# Substitutions in an antibody Fv against ribonuclease VapC

The target is ribonuclease VapC from Comamonadaceae: MSIKPPTSLWMLDTNILSKVIKQPDGALGQRLREISDVHPGALVTSIINECELRFGAARVNSLTLHTKISNLLLLIPALALTANVVEHYATIRTELERQGTPIGPNDTLIAAHALALGATLVSGDAEFARVPGLRFENWLSECSPT

The starting Fv, numbered sequentially along each chain, is: VH: EVQLQESGPSLVKPSQTLSLTCSVTGDSIAKGAWSWIRKFPGNKLEYMGYIYDGGDTYYHPSLKSRISITRDTSKNQYYLQLNSVTTEDTATYYCARANLNYWGQGTSVTVSS VL: DIVLTQSPATLSVTPGDSVSLSCRASQSVYAKLHWYQQKSHESPRLLIKYASLLVSGIPSRFSGSGSGTDFTLSINSVETEDFGMYFCQQSFLGKFTFGGGTKLEIK

Here is the predicted structure of the unmutated complex.
Amino acid sequence: MSIKPPTSLWMLDTNILSKVIKQPDGALGQRLREISDVHPGALVTSIINECELRFGAARVNSLTLHTKISNLLLLIPALALTANVVEHYATIRTELERQGTPIGPNDTLIAAHALALGATLVSGDAEFARVPGLRFENWLSECSPT
Amino acid sequence: EVQLQESGPSLVKPSQTLSLTCSVTGDSIAKGAWSWIRKFPGNKLEYMGYIYDGGDTYYHPSLKSRISITRDTSKNQYYLQLNSVTTEDTATYYCARANLNYWGQGTSVTVSS
Amino acid sequence: DIVLTQSPATLSVTPGDSVSLSCRASQSVYAKLHWYQQKSHESPRLLIKYASLLVSGIPSRFSGSGSGTDFTLSINSVETEDFGMYFCQQSFLGKFTFGGGTKLEIK
Repeated sequence: MSIKPPTSLWMLDTNILSKVIKQPDGALGQRLREISDVHPGALVTSIINECELRFGAARVNSLTLHTKISNLLLLIPALALTANVVEHYATIRTELERQGTPIGPNDTLIAAHALALGATLVSGDAEFARVPGLRFENWLSECSPT
Repeated sequence: EVQLQESGPSLVKPSQTLSLTCSVTGDSIAKGAWSWIRKFPGNKLEYMGYIYDGGDTYYHPSLKSRISITRDTSKNQYYLQLNSVTTEDTATYYCARANLNYWGQGTSVTVSS
Repeated sequence: DIVLTQSPATLSVTPGDSVSLSCRASQSVYAKLHWYQQKSHESPRLLIKYASLLVSGIPSRFSGSGSGTDFTLSINSVETEDFGMYFCQQSFLGKFTFGGGTKLEIK
């Protein structure tokens, strides 16, 4: 599947989605609603992020949390990985290991997925700033998003 | 309450440019995304495109070479231009907010010699 | 370009019948699938958003299900005001398309 977004695409990391689930009416939830109104179809996440969310729900055996995840993913689809992620993954991992600054294996897949889609990755995890070529914004900080 | 109203010619000759205006009241077109849709005589709907934040546009690929959507935020109006029309462009044209919760009444356009 | 195929093209029923209308996407649109009703000489009306969420003010006899590529609009006990055209529309990644429509008509 080769999907080319119209102008802007934001891929939301697990910590962003978790915050929205916990505080749907908070500042972040309001920001996501504003973006959805202005940029149709601009908010996505990765199937890897859904794996992380579902694991969290399974660990605590919470049917309520599974339902909240499902409802959120109606609006913010968890996209399947595509074949072009493979080359991005290999490049990112090789470069970060050469620099002595690896990131976690799930994070490497998430970053590769964002690059494959041409998306900006949105996360509270600052280590994503080290990924070559990745547009990255931290929406959990006090700073305005770029 | 948001209201949208289409205006423009009801008859256009082949090879000419179809130009339509959507006038919006009750909301600012500077925010959100604003669409053009058409319904052909077979009751088939086609999403033509939209204009959104900063004046950026999305166009359906089948129309990309012929379509232009523009706006004038001071008049709270946005516009459709469809170049090089043929009889196959005969349709009812609608303007609508992009989430499709508000539609105009539609305007019938015939392309004929 | 994501093609939405609706079936059947025409569905003839008696008021009181329960019906299901199908929409199939050429690739996954996840849950970004919406249902509209259009009666003669009216603008389309949104019934269901995000595959399954009933729009405020729409009668509860309407419901939607599905995800990915296969979607269903169900009408439990069709009423006389329900006759007309039904369209599915996808909004995946902001690249909107419509299905070809299903005409619901009185038998």

Every structure and outcome here is a model's prediction, and none comes from an experiment.

## Light-chain G94M

With light-chain G94M, predicted affinity falls far below that of the starting design, our baseline. Glycine in CDR-L3 only grazes target P40 and G41, whereas methionine lies against target H39 through A42. The antibody shifts, gaining light-chain contacts but losing heavy-chain packing on target V38 and P40. In this pose, accommodating methionine seems to cost more than it returns.

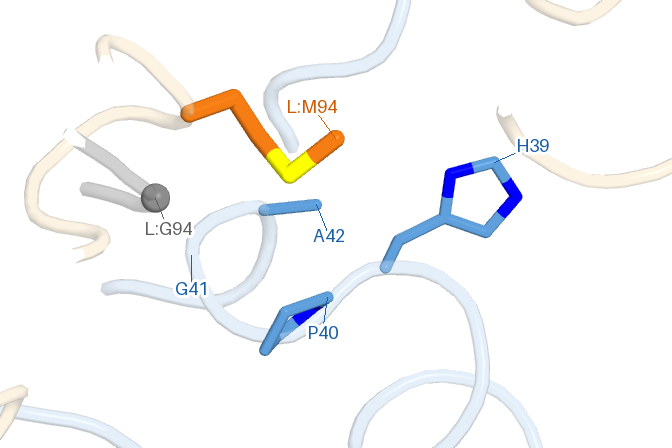
Light-chain G94M beside target H39 through A42, with the old side chain gray, the new one orange and the target blue. Throughout, dashed lines are the polar contacts of just the one model drawn; the description keeps to bonds found in a majority of the models.

## Light-chain K95Q

The next variant, light-chain K95Q, is modelled as a much looser binder than the baseline. The CDR-L3 lysine rests on target K4 and P5 and hydrogen-bonds to that K4's backbone. With glutamine, the model finds no reliable placement, suggesting that lysine helps anchor the starting pose.

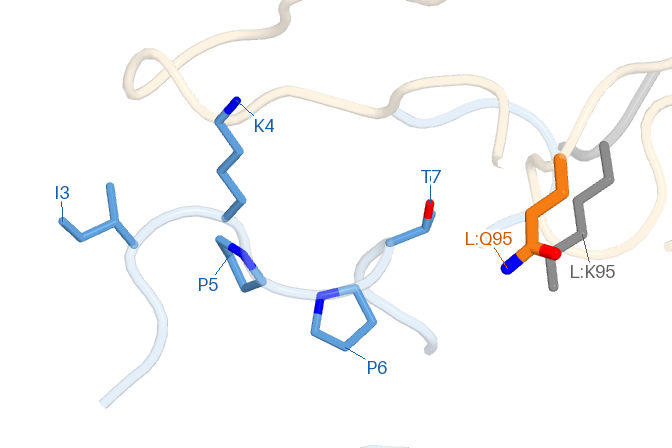
Light-chain K95Q with target I3 through T7.

## Heavy-chain A33I and light-chain K95R

According to the model, heavy-chain A33I with light-chain K95R likely weakens binding greatly. Isoleucine in CDR-H1 keeps alanine's contact with target P40, but arginine, despite sharing lysine's charge, finds no lasting partner. Heavy-chain Y50 and D53 also leave target P40 and V38, respectively. Either substitution could be responsible, and neither is kept.

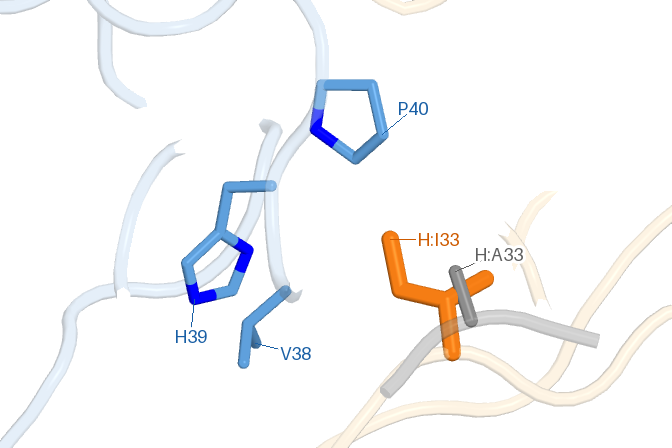
Heavy-chain A33I with target V38, H39 and P40.

## Heavy-chain Y58L and light-chain S91N

Following heavy-chain Y58L and light-chain S91N, predicted affinity increases, and this variant becomes the baseline. In CDR-H2, tyrosine's packing on target P6 gives way to leucine's faint contact with target S8 and H39. In CDR-L3, serine skims target G41, while asparagine skims P40 as well.

The pose also moves: heavy-chain Y50 trades packing on target P40 for a hydrogen bond to target H39. Heavy-chain A33 switches from target P40 to V38, which heavy-chain D53 releases, and heavy-chain A98 picks up target P40. This rearrangement may explain the gain, though the comparison cannot separate the two substitutions.

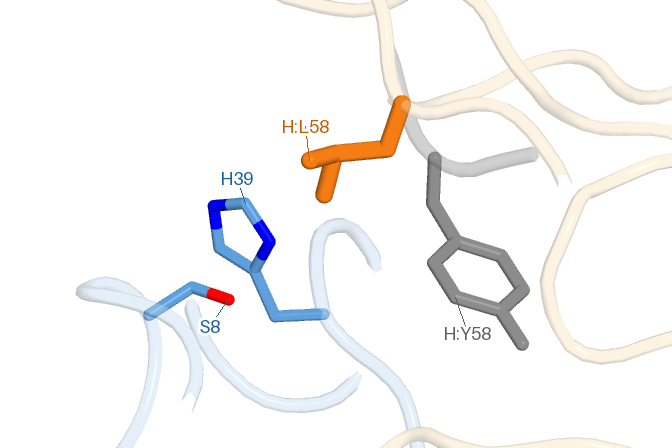
Heavy-chain Y58L near target S8 and H39, with the old binder laid onto the new pose.

## Light-chain L53Q

Light-chain L53Q gives a looser predicted binder than the baseline. The CDR-L2 leucine sits against L74 on a target helix. Glutamine only brushes target L74 and L75, and light-chain Y50 loses its packing on that same L74. A polar amide is probably a poor partner for this greasy patch.

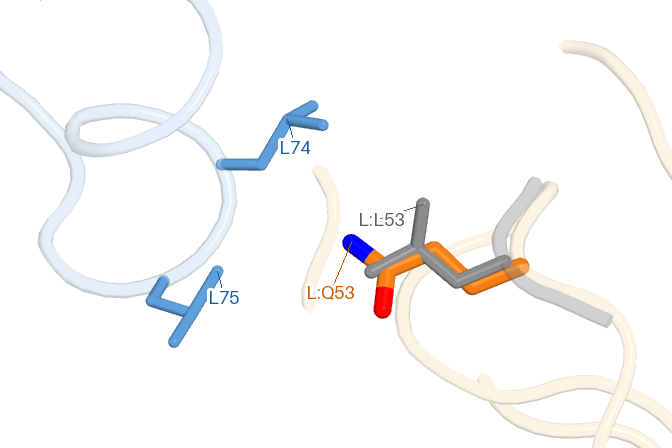
Light-chain L53Q with target L74 and L75.

## Light-chain F96Y

The model suggests that light-chain F96Y diminishes binding. Either ring meets target P40, but with tyrosine, heavy-chain N99 loses that proline, while light-chain K32 loses its packing and L93 its backbone hydrogen bond with target G41. The added hydroxyl may disturb the close fit around this target loop.

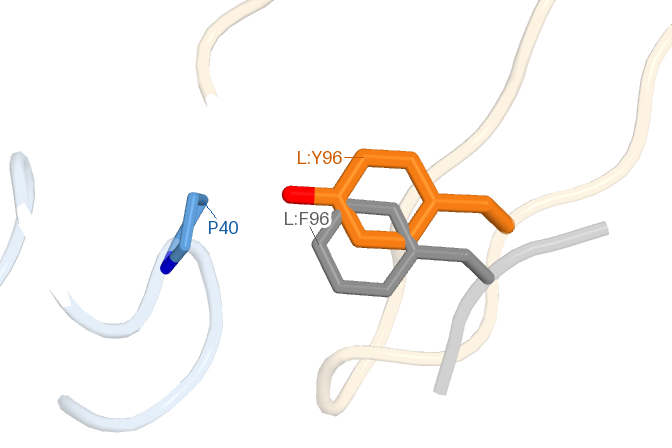
Light-chain F96Y with target P40.

## Light-chain S52I

After light-chain S52I, computed affinity stays about level. Isoleucine in CDR-L2 packs against target L74, which serine hardly reaches. Light-chain A31, Y50 and L53 already cover that leucine, so another nonpolar neighbor may add little. The baseline keeps serine.

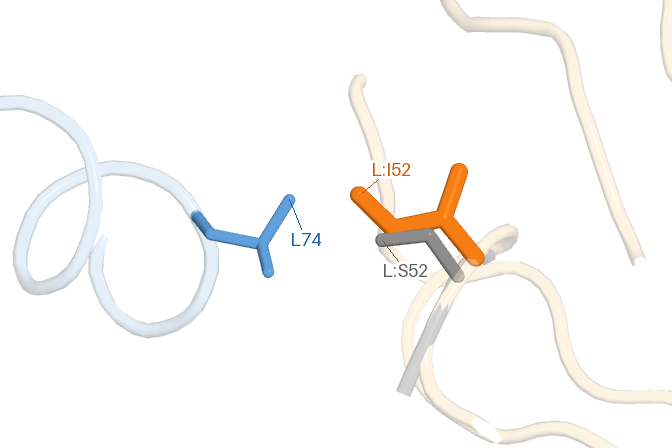
Light-chain S52I with target L74.

## Heavy-chain N99H

The heavy-chain N99H variant is expected to bind more loosely than the baseline. Asparagine in CDR-H3 hydrogen-bonds to target D37 and leans on target P40, whereas histidine merely grazes target S36 and D37. Heavy-chain Y50, Y52 and A98 lose interactions too, suggesting that the bulkier ring unsettles its surroundings.

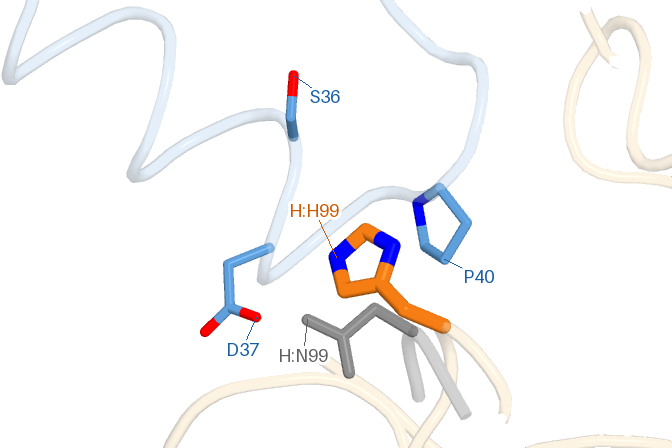
Heavy-chain N99H with target S36, D37 and P40.

## Light-chain L53T and L93I

Together, light-chain L53T and L93I likely weaken binding sharply, the model says. Threonine gives up leucine's hold on target L74. Isoleucine still meets target L9 but loses the backbone hydrogen bond to target G41, and other packing on target P40 and G41 disappears. Two patches suffer at once, so the blame cannot be divided.

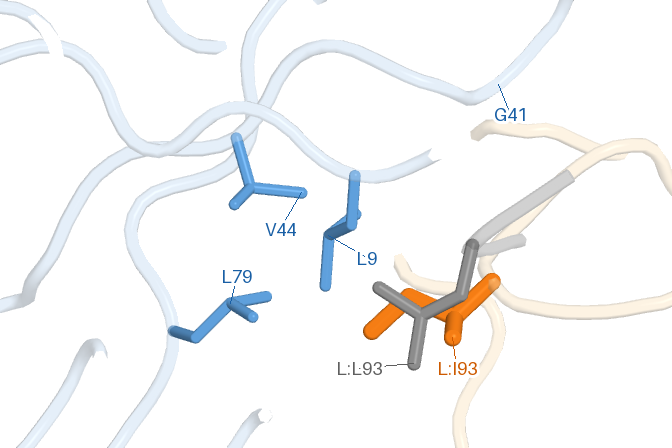
Light-chain L93I with target L9, G41, V44 and L79.

## Heavy-chain N101D

With heavy-chain N101D, predicted affinity decreases. Neither residue touches the target consistently, and although heavy-chain N99 slips off target P40, the contacts do not clearly explain the result. The added negative charge might act indirectly on CDR-H3.

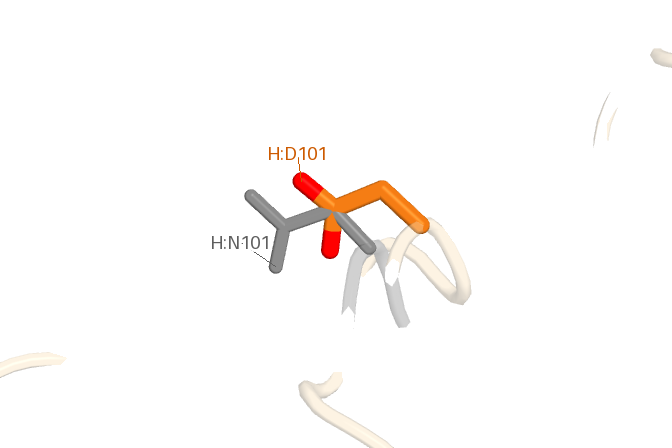
Heavy-chain N101D, with no target residue close enough to draw.

## Light-chain G94M on the current baseline

Light-chain G94M, now alongside heavy-chain L58 and light-chain N91, is modelled as about as tight a binder as the baseline. Methionine packs against target L9, H39, G41 and A42, but the backbone hydrogen bonds from light-chain positions 93 and 94 to target G41 vanish. The trade appears even, and glycine stays. The same substitution is costly in the starting design, so its effect depends on context.

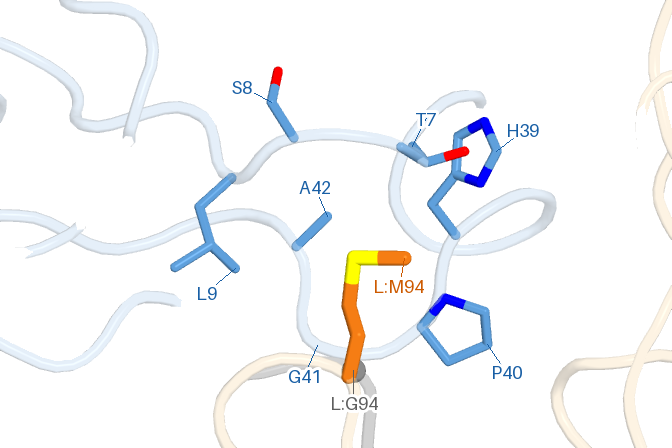
Light-chain G94M with target T7 through L9 and H39 through A42.

## Light-chain N91S

By the model's account, light-chain N91S likely causes a large loss of binding. The restored serine just skims target G41, and asparagine's own contacts are slight too. Yet heavy-chain Y50 loses its hydrogen bond to target H39, and heavy-chain A98 and N99 leave target P40. Because heavy-chain L58 remains, this isolates light-chain N91 as important to the earlier gain, probably by supporting the shifted pose.

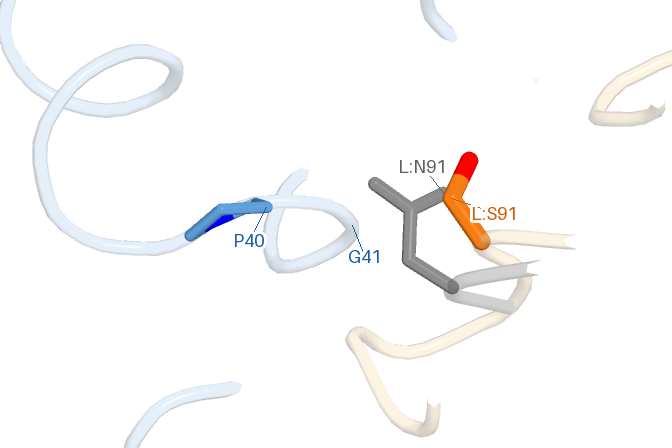
Light-chain N91S with target P40 and G41.

## Heavy-chain A33G

Heavy-chain A33G raises predicted affinity and joins the baseline. Alanine presses on target V38, which glycine scarcely touches. Heavy-chain A98 and N99 give up packing on target P40, while light-chain N91 takes it up and heavy-chain N99 settles against target D37. Removing a methyl group may give the loops room or flexibility to seat better.

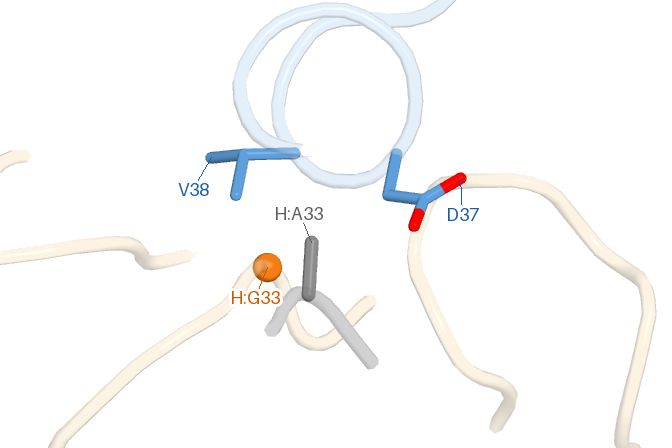
Heavy-chain A33G with target D37 and V38.

## Light-chain K32Q

Light-chain K32Q yields a tighter predicted binder and is carried forward. Like lysine, glutamine in CDR-L1 hydrogen-bonds to the backbone of target L75 and rests on target P77, though it drops the contact with target G41. No new contact explains the gain. Perhaps a neutral donor is easier to bury than a charge beside these nonpolar residues.

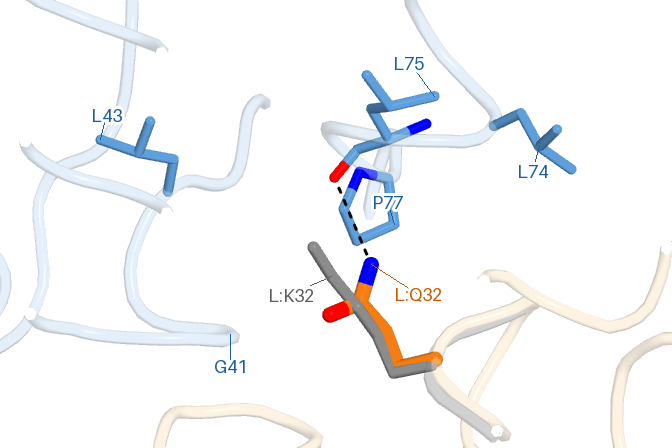
Light-chain K32Q with target G41, L43, L74, L75 and P77.

## Light-chain F92K

The model indicates that light-chain F92K likely has little effect on binding. Phenylalanine in CDR-L3 lies against target L79, while lysine only brushes target G41. Heavy-chain N99 also loses its hydrogen bond to target D37. Neither interaction seems indispensable here, but the baseline retains phenylalanine.

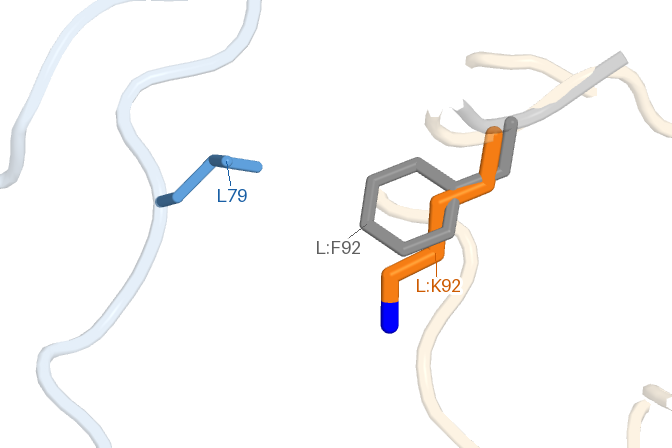
Light-chain F92K with target L79.

## Light-chain S52T and L53I

With light-chain S52T and L53I, computed affinity is roughly maintained. Threonine, like serine, hardly reaches target L74, and isoleucine preserves leucine's packing there. This fits a preference for a sizeable nonpolar side chain at light-chain position 53. Neither substitution is adopted.

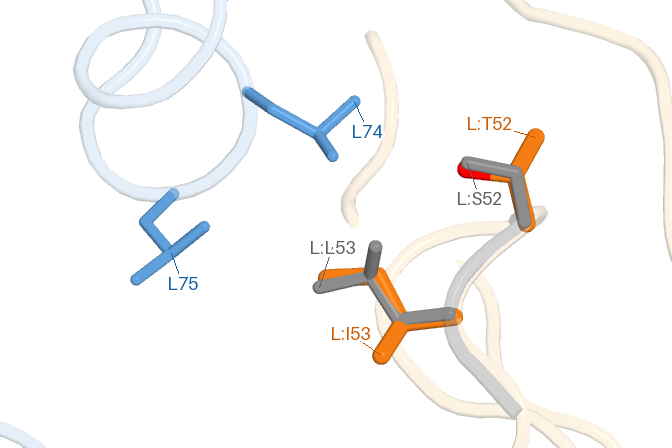
Light-chain S52T and L53I with target L74 and L75.

## Heavy-chain A98G and light-chain F92W

Combining heavy-chain A98G and light-chain F92W makes a far looser predicted binder than the baseline. Glycine loses alanine's faint touch on target V38, and tryptophan extends phenylalanine's packing from target L79 to P77. Light-chain Q32 gains a hydrogen bond to the backbone of target L74, but light-chain L93 and G94 lose theirs to target G41. Either the larger ring or a more flexible CDR-H3 could be disturbing the fit.

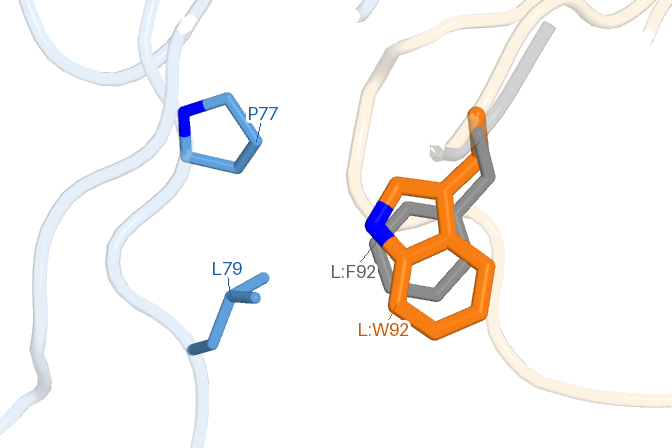
Light-chain F92W with target P77 and L79.

## The resulting design

The best design carries heavy-chain A33G and Y58L with light-chain K32Q and S91N, and is predicted to bind far better than the start, with a confidently modelled interface.

Its sequence is: VH: EVQLQESGPSLVKPSQTLSLTCSVTGDSIAKGGWSWIRKFPGNKLEYMGYIYDGGDTLYHPSLKSRISITRDTSKNQYYLQLNSVTTEDTATYYCARANLNYWGQGTSVTVSS VL: DIVLTQSPATLSVTPGDSVSLSCRASQSVYAQLHWYQQKSHESPRLLIKYASLLVSGIPSRFSGSGSGTDFTLSINSVETEDFGMYFCQQNFLGKFTFGGGTKLEIK

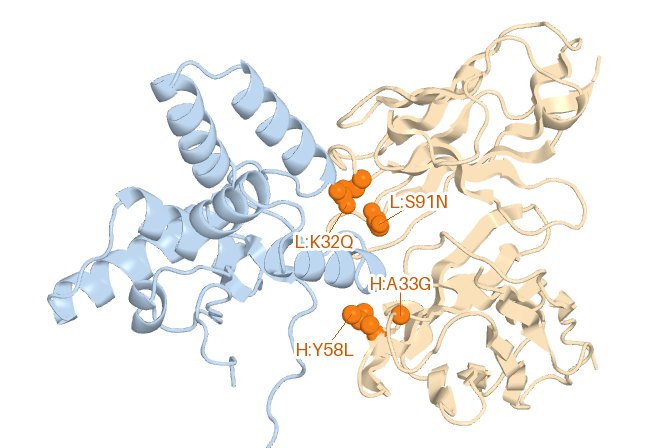
The whole final complex, with the target pale blue, the binder pale orange and side chains that differ from the start as orange spheres.

## What VapC wants from a binder

The predictions favor a close fit around target D37 through G41. Heavy-chain N99 and Y50 supply hydrogen bonds to target D37 and H39, respectively, while the aromatic heavy-chain Y52 covers target V38 and H39. Light-chain N91 and F96 meet target P40. The backbones of light-chain L93 and G94 bond to target G41, with that leucine also reaching target L9. Asparagine at light-chain 91 and glycine at heavy-chain 33 are favored, apparently for how they seat their neighbors.

Along target L74 through A80, the predictions favor nonpolar packing with neutral hydrogen-bond donors: light-chain Y30, A31 and Y50, glutamine at light-chain 32, and leucine or isoleucine at light-chain 53.

They disfavor a polar residue at light-chain 53, serine at light-chain 91, tyrosine at light-chain 96, histidine at heavy-chain 99 and aspartate at heavy-chain 101. Light-chain K95 appears worth keeping, at least in the starting pose. Extra bulk deserves caution, since no variant here that gains packing through a larger side chain at light-chain 52, 92 or 94 improves predicted binding.